# Substitutions in a minibinder against a Sphingomonas PemK/MazF family toxin

The target is a type II toxin-antitoxin system PemK/MazF family toxin from an unclassified Sphingomonas.

Target sequence: MIVVGVSKRAAAQKPRPFLVVQSDVFSDHATISLCPLTSVMSDTNLFRVSLEASPETGLDRDSEIQVDKLETLDRNEIVKIIGTIPITTMTRVDDALRRWLEL

Starting binder: HRELTPEEVVAIARRALPEPLLRYVEALQREVRKGTLTEQAFQRAAAVMVVQVLQQYPPDSPEARGAREFLRELREARRAS

The predicted pose of the binder on its target:
Amino acid sequence: MIVVGVSKRAAAQKPRPFLVVQSDVFSDHATISLCPLTSVMSDTNLFRVSLEASPETGLDRDSEIQVDKLETLDRNEIVKIIGTIPITTMTRVDDALRRWLEL
Amino acid sequence: HRELTPEEVVAIARRALPEPLLRYVEALQREVRKGTLTEQAFQRAAAVMVVQVLQQYPPDSPEARGAREFLRELREARRAS
């Protein structure tokens, strides 16, 4: 699930896209774990995953999922849901998490 | 490297994690058994929990020490198979 959120810790407090990576198994949790998305493409990074703009993702621009910048937001910092990602992309996110944690 | 089963992960969690974190991992296992959570989502949730603990707790806390031990044992178990 891709959401738009506004971190109260960010100086500009601009809305930006995130990938939700925490399961909603416990719906009463106050915080959500997410990976931020950026449309600024990097050199090859072991911990970033490419994601295409599409109606399904709700993204206007091709982006990278920044797995090594995983952070938390309070539920009230989520503005809206804008899309989903393919299962194959989520598998690549899982692989990046394992690489980051050396699993 | 092989994937550890949720049962193997919980066994490591029982040895490494303090009780609130252990209960979280056990709850994830129950959802897998019920079919409401995939094994892939279980593995992701356990990994995310480790990251959250290491980011949010002091390094000397029981939570942070437990998370590091949990991670160490997961690495060893994956290599041993």

The structures and binding effects described here all come from computational modelling, not measurement.

## Binder helices 3 and 4

The first mutant is Ala45→Gln, at a position in the binder's helix 3 where alanine makes no lasting contact with the target. The predicted binding verdict is favorable, and the mutant becomes the running best.

Gln45 hydrogen-bonds to the backbone of target Val21 and Ser23 and lies against Gln22 and Ser23. Binder Leu28 also gains contact with target Phe26, and binder Val51 with target Leu70. The likely explanation is that glutamine's length and amide group let it reach backbone polar groups inaccessible to alanine.

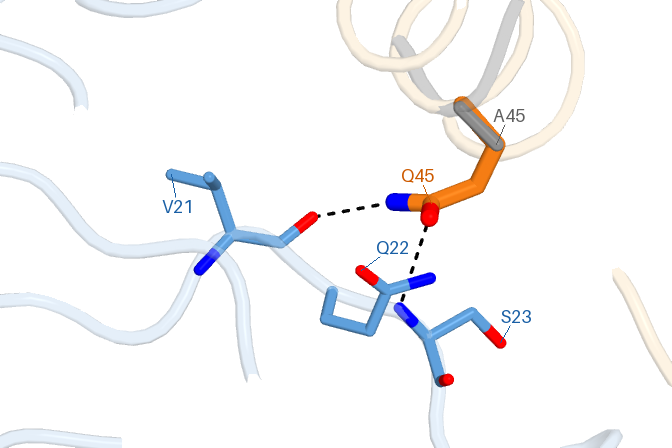
Ala45→Gln beside target Val21, Gln22 and Ser23, with the old side chain in gray, the new one in orange and target residues in blue. Only one of the repeated predictions is pictured each time, with dashes for its possible hydrogen bonds; only those that persist from model to model count as bonds in the text.

Leu74→Phe alters a helix 4 residue that rests against Leu103, the target's last residue. With this substitution on the binder, predicted binding is far down against the running best.

The mutant has no reliably modelled bound arrangement, so its contacts cannot be described. A rigid aromatic ring may be hard to accommodate here, but this remains conjecture.

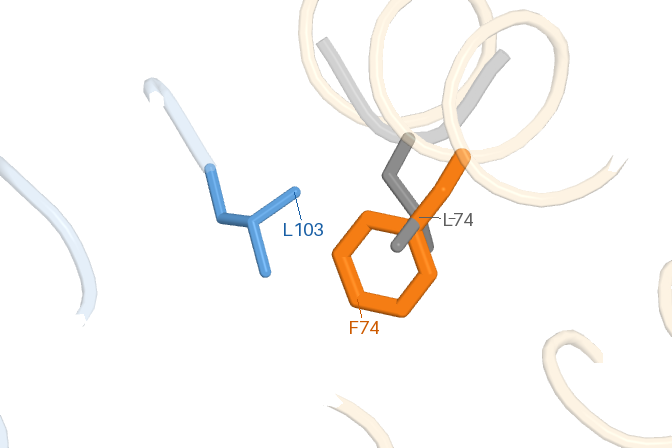
Leu74→Phe with target Leu103.

The next mutant is Gln55→Lys + Glu69→Ala. Binder Gln55, in helix 3, hydrogen-bonds to the backbone of target Leu70, while Glu69, in helix 4, has no persistent target contact. In the model, the pair probably impairs binding.

Lys55 retains the backbone hydrogen bond and Ala69 stays clear of the target, so the contacts do not explain the decline. Both substitutions make the binder more positive, but their effects cannot be separated.

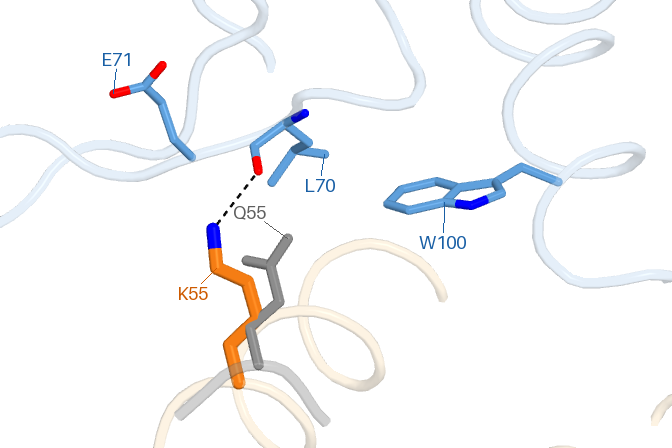
Gln55→Lys with target Leu70, Glu71 and Trp100.

## The flanks at target Phe26 and Asp94

In Leu28→Phe + Leu37→Ser, the first leucine sits in binder helix 2 against target Phe26, and the second lies in a loop that grazes target Ser23 and Val25. Once both substitutions are made, the binder is expected to grip the target far more loosely than the running best does.

Phe28 still meets Phe26, Ser37 loses its hold on the target, and binder Gln40 gains contact with target Asp94. These modest shifts hardly account for so large a decline. The bulkier ring or the loss of a nonpolar loop residue might disturb the binder's own packing.

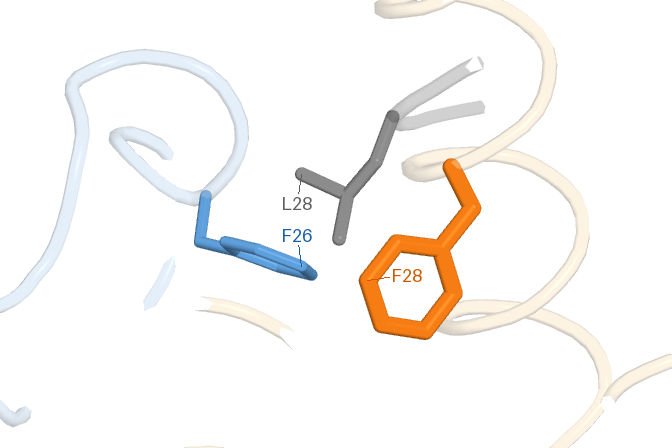
Leu28→Phe with target Phe26.

Arg44→Lys replaces a helix 3 residue that lies against target Met90 and Asp94 and forms a salt bridge with the latter. Assuming the binder acquires this substitution, the complex is predicted to be much less stable.

No dependable pose emerges. Because lysine preserves the positive charge, charge alone appears insufficient. Arginine's longer reach and flat guanidinium group, which can engage both oxygens of a carboxylate, may be what suits Asp94.

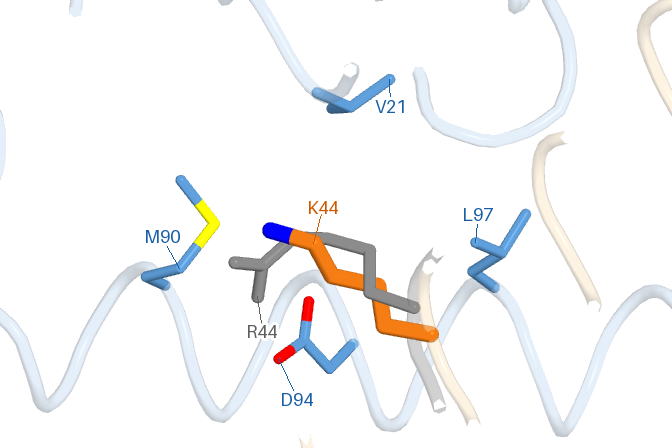
Arg44→Lys with target Val21, Met90, Asp94 and Leu97.

## The target's C-terminal region and the interface rim

Ala47→Leu changes a helix 3 residue whose methyl group touches target Leu97. The computed binding verdict is favorable, and this mutant is the new running best, carrying Gln45 and Leu47.

Leu47 keeps the Leu97 contact and extends to target Leu101 and Leu103. Around Leu103, binder Arg75 gains contact while binder Leu74 largely withdraws. The larger aliphatic side chain probably buries hydrophobic surface that alanine leaves uncovered.

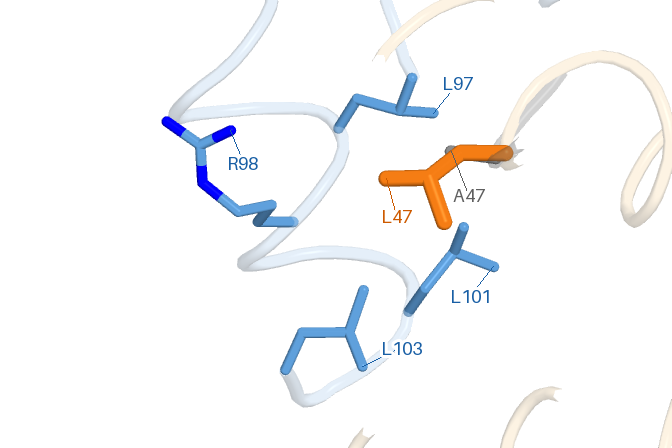
Ala47→Leu with target Leu97, Arg98, Leu101 and Leu103.

Glu31→Asp + Gln56→Arg involves two peripheral binder positions. Glu31, in helix 2, makes no consistent target contact, and Gln56, in helix 3, only brushes target Thr72. With the pair on the binder, modelled binding is down against the running best.

Asp31 remains out of contact, and Arg56 brushes target Thr31 instead, so the contacts offer little explanation. Aspartate favors helices less than glutamate does, which could contribute, but neither substitution is isolated.

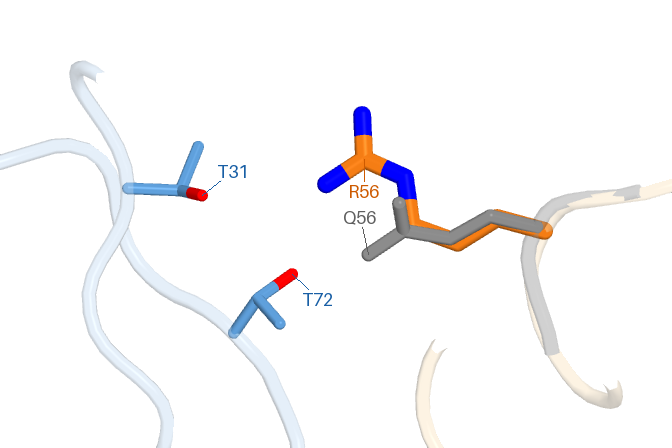
Gln56→Arg with target Thr31 and Thr72.

In Glu3→Thr + Arg75→Phe, binder Glu3 is a loop residue in marginal contact with target Arg98. Binder Arg75, in helix 4, hydrogen-bonds to the backbone of target Leu101 and Glu102 and lies along Glu102 and Leu103. By the prediction, this pair probably impairs binding severely.

Thr3 does not engage the target. Phe75 touches Leu101 and Glu102 but cannot form the hydrogen bonds, and binder Leu47, Leu71 and Arg78 all lose contact with Leu103. A loosened hold on the target's tail is a plausible cause, although this mutant alone cannot apportion the effect.

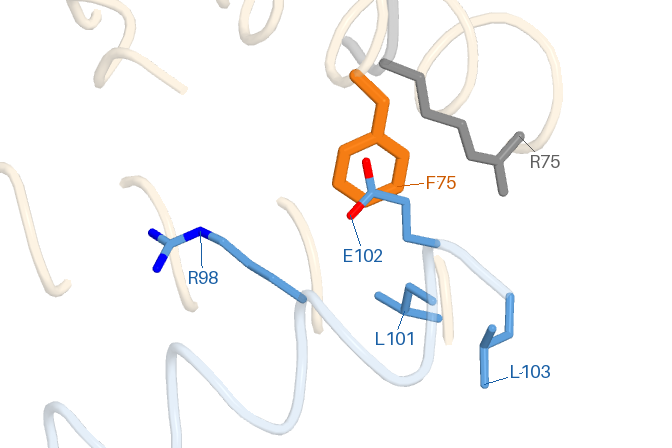
Arg75→Phe with target Arg98, Leu101, Glu102 and Leu103.

Gln55→Ile returns to the binder residue that hydrogen-bonds to the backbone of target Leu70. Once it is made, the binder is predicted to grip about as tightly as the running best, which stays in place.

Ile55 only skims Leu70. Binder Gln52 loses its hydrogen bond to target Ser33 but gains contact with Leu70, and binder Glu31 reaches target Phe26. The new packing may offset the lost bonds. Since lysine keeps the Leu70 bond in a poorer mutant and isoleucine drops it at no evident cost, that bond does not appear decisive.

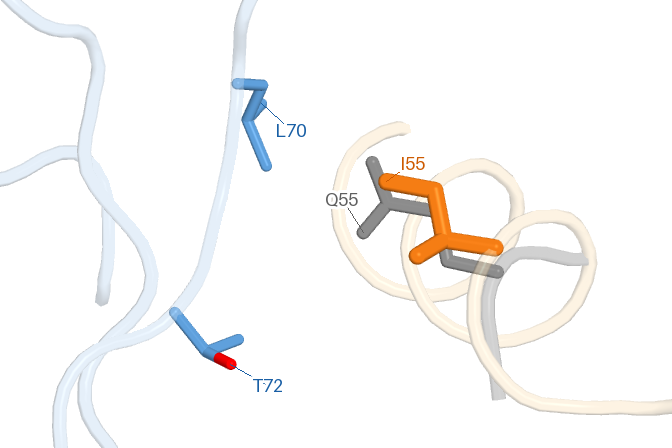
Gln55→Ile with target Leu70 and Thr72.

Arg75→Phe is next made alone, replacing the arginine bonded to the backbone of target Leu101 and Glu102 while leaving binder Glu3 intact. Assuming the binder acquires only this substitution, the modelled complex is much less stable.

As in the double mutant, Phe75 touches Leu101 and Glu102 without hydrogen bonding, and binder Leu47, Leu71 and Arg78 lose target Leu103. This substitution is therefore sufficient for a large decline. Arginine probably positions the target's tail so that the neighboring side chains can close around it.

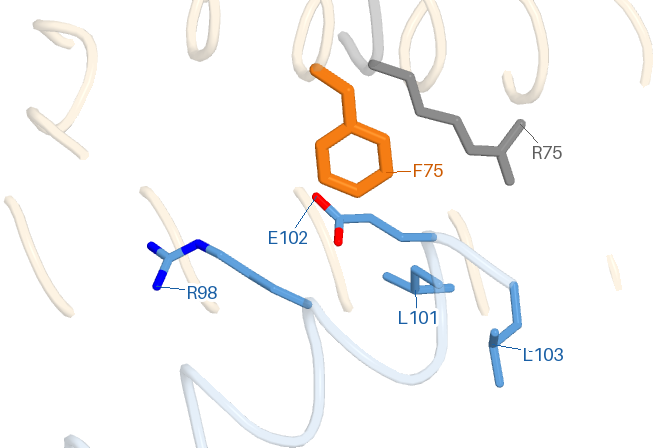
Arg75→Phe as a single substitution, with target Arg98, Leu101, Glu102 and Leu103.

## The central helix and adjoining positions

Val48→Ile enlarges a helix 3 residue that contacts target Val21 and Leu70. The predicted binding verdict is neutral, and valine is retained.

Ile48 keeps Val21 but no longer meets Leu70. Both side chains are branched and nonpolar, and the extra carbon seems to find no useful additional surface.

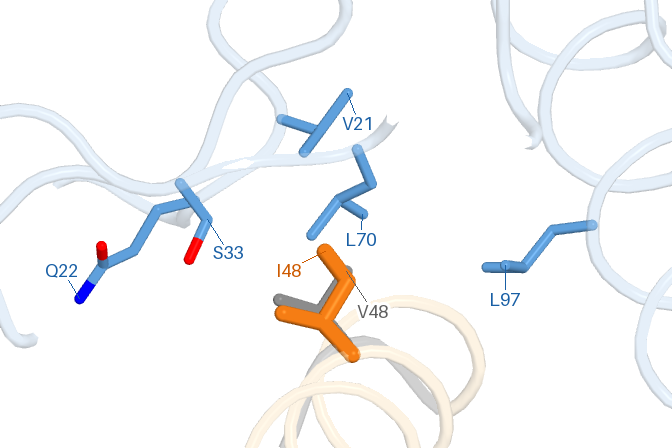
Val48→Ile with target Val21, Gln22, Ser33, Leu70 and Leu97.

Leu37→His alters the binder loop residue that, in the present running best, has no regular target contact. With this substitution on the binder, computed binding is essentially flat, and the running best is unchanged.

His37 hydrogen-bonds to target Ser23 and rests against Ser23, Val25 and Phe26, while binder Gln52 gains packing with target Ser33. However, binder Gln40 loses hydrogen bonds to target Thr91 and Asp94. Gains on one flank may simply cancel losses on the other.

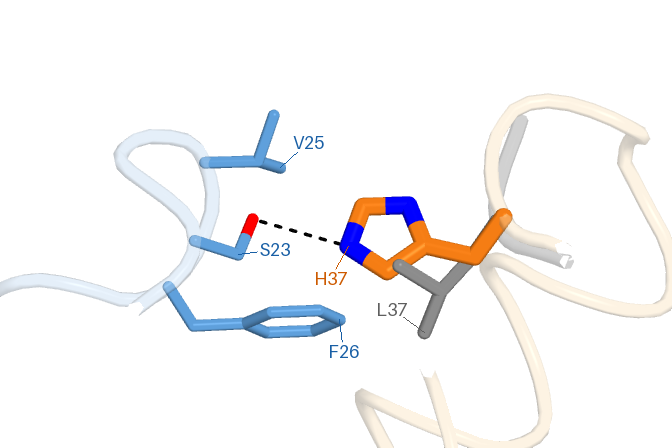
Leu37→His with target Ser23, Val25 and Phe26.

His1→Asn + Gln52→Asn changes the binder's first residue, which lightly touches target Leu103, and the helix 3 residue that hydrogen-bonds to target Ser33. According to the model, the pair probably improves binding. It joins Gln45 and Leu47 in the running best.

Both asparagines preserve their predecessors' contacts. Binder Glu31 gains target Phe26, and binder Arg44 loses packing against Asp94 while keeping the salt bridge. The shorter amide at position 52 might allow a closer fit, but the contacts give no clear reason, and neither substitution can be credited alone.

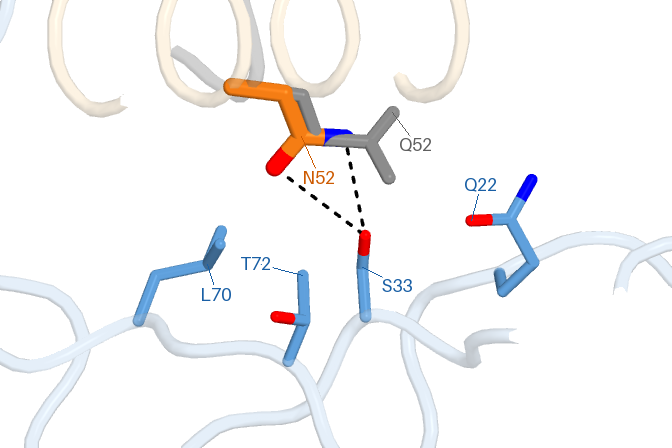
Gln52→Asn with target Gln22, Ser33, Leu70 and Thr72.

In Arg44→Leu + Leu74→Met, binder Arg44 contacts target Met90 and forms the Asp94 salt bridge, while binder Leu74 now only grazes target Leu103. Once both are replaced, the binder is expected to grip far more loosely than the running best does.

Met74 settles against Leu103, but Leu44 makes only glancing contact with target Val21, Met90, Asp94 and Leu97, and the salt bridge disappears. Together with the lysine result, this suggests a specific need for arginine at position 44. Methionine may also contribute, since the other substitution at position 74 fares badly too.

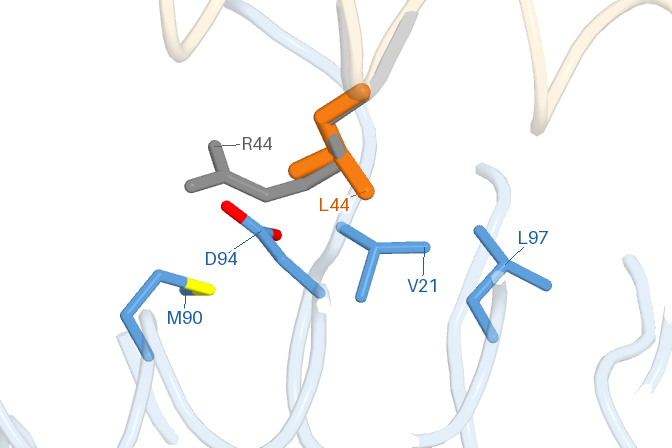
Arg44→Leu with target Val21, Met90, Asp94 and Leu97.

Val51→Arg replaces a helix 3 residue nestled against target Leu70, Trp100 and Leu101. Assuming the binder acquires it, the complex is predicted to be far less stable.

Arg51 keeps those neighbors and adds a hydrogen bond to the Leu70 backbone, and binder Arg44 regains packing against Asp94. However, binder Gln45 loses its backbone bonds to target Val21 and Ser23, and binder Glu31 leaves Phe26. A long, charged side chain in this hydrophobic site is probably costly to bury and may shift the helix.

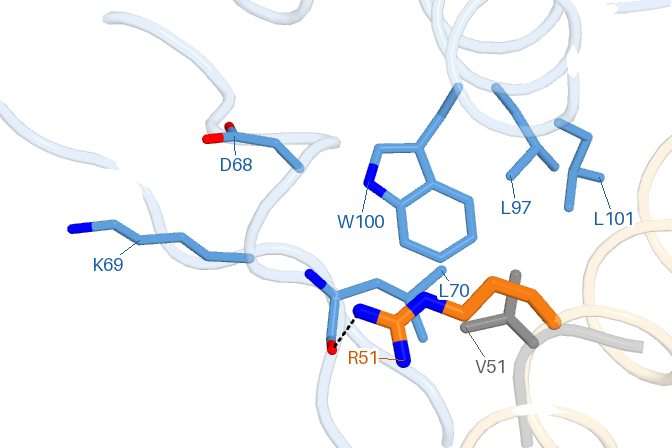
Val51→Arg with target Asp68, Lys69, Leu70, Leu97, Trp100 and Leu101.

Val51→Ile changes the same valine, in contact with target Leu70, Trp100 and Leu101. The modelled binding verdict is neutral, and the running best keeps valine.

Ile51 touches the same residues, while binder Leu47 loses contact with target Leu97. The site appears to tolerate a slightly larger nonpolar side chain without rewarding it.

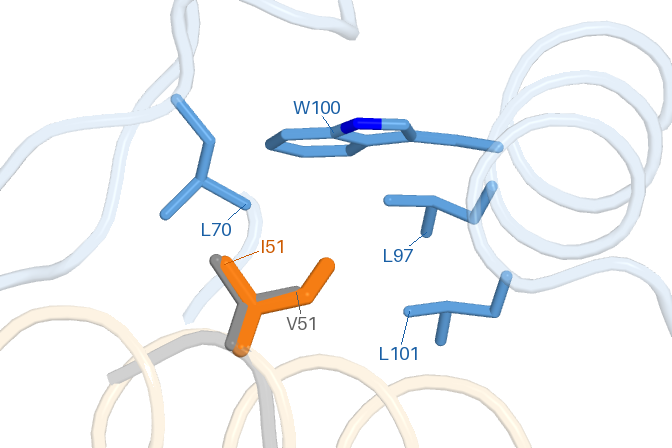
Val51→Ile with target Leu70, Leu97, Trp100 and Leu101.

## The complete interface

The best design overall carries His1→Asn + Ala45→Gln + Ala47→Leu + Gln52→Asn. It is predicted to bind far better than the starting binder, and its interface is modelled with confidence.

Final binder: NRELTPEEVVAIARRALPEPLLRYVEALQREVRKGTLTEQAFQRQALVMVVNVLQQYPPDSPEARGAREFLRELREARRAS

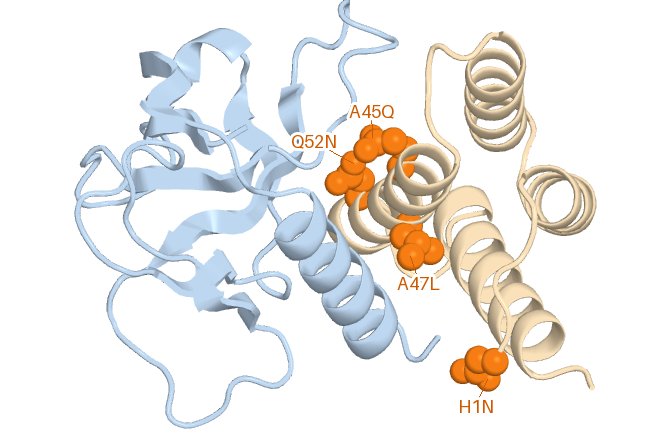
The final complex, with the target in pale blue, the binder in pale orange and side chains that differ from the start as orange spheres.

The predictions favor an aliphatic core bordered by specific polar contacts. Binder Leu47 and Leu71 cover the target's C-terminal leucines, while compact valines at 48 and 51 face target Val21 and the Leu70, Trp100 and Leu101 patch, respectively. Isoleucine is tolerated at either valine without gain. On one flank, binder Tyr24, Ala27, Leu28 and Glu31 surround target Phe26.

Among polar positions, the predictions favor binder Arg44 opposite target Asp94, Arg75 bonded to the backbone of Leu101 and Glu102, and Gln45 reaching the Val21–Ser23 backbone. Binder Asn52 bonds to target Ser33, although its advantage is seen only alongside Asn1. Binder position 55 accepts glutamine or isoleucine.

The predictions disfavor replacing Arg44, even with lysine, placing phenylalanine at binder position 74 or 75, and burying arginine at 51. New contacts offer no predicted gain in the mutants where they come at the expense of established hydrogen bonds.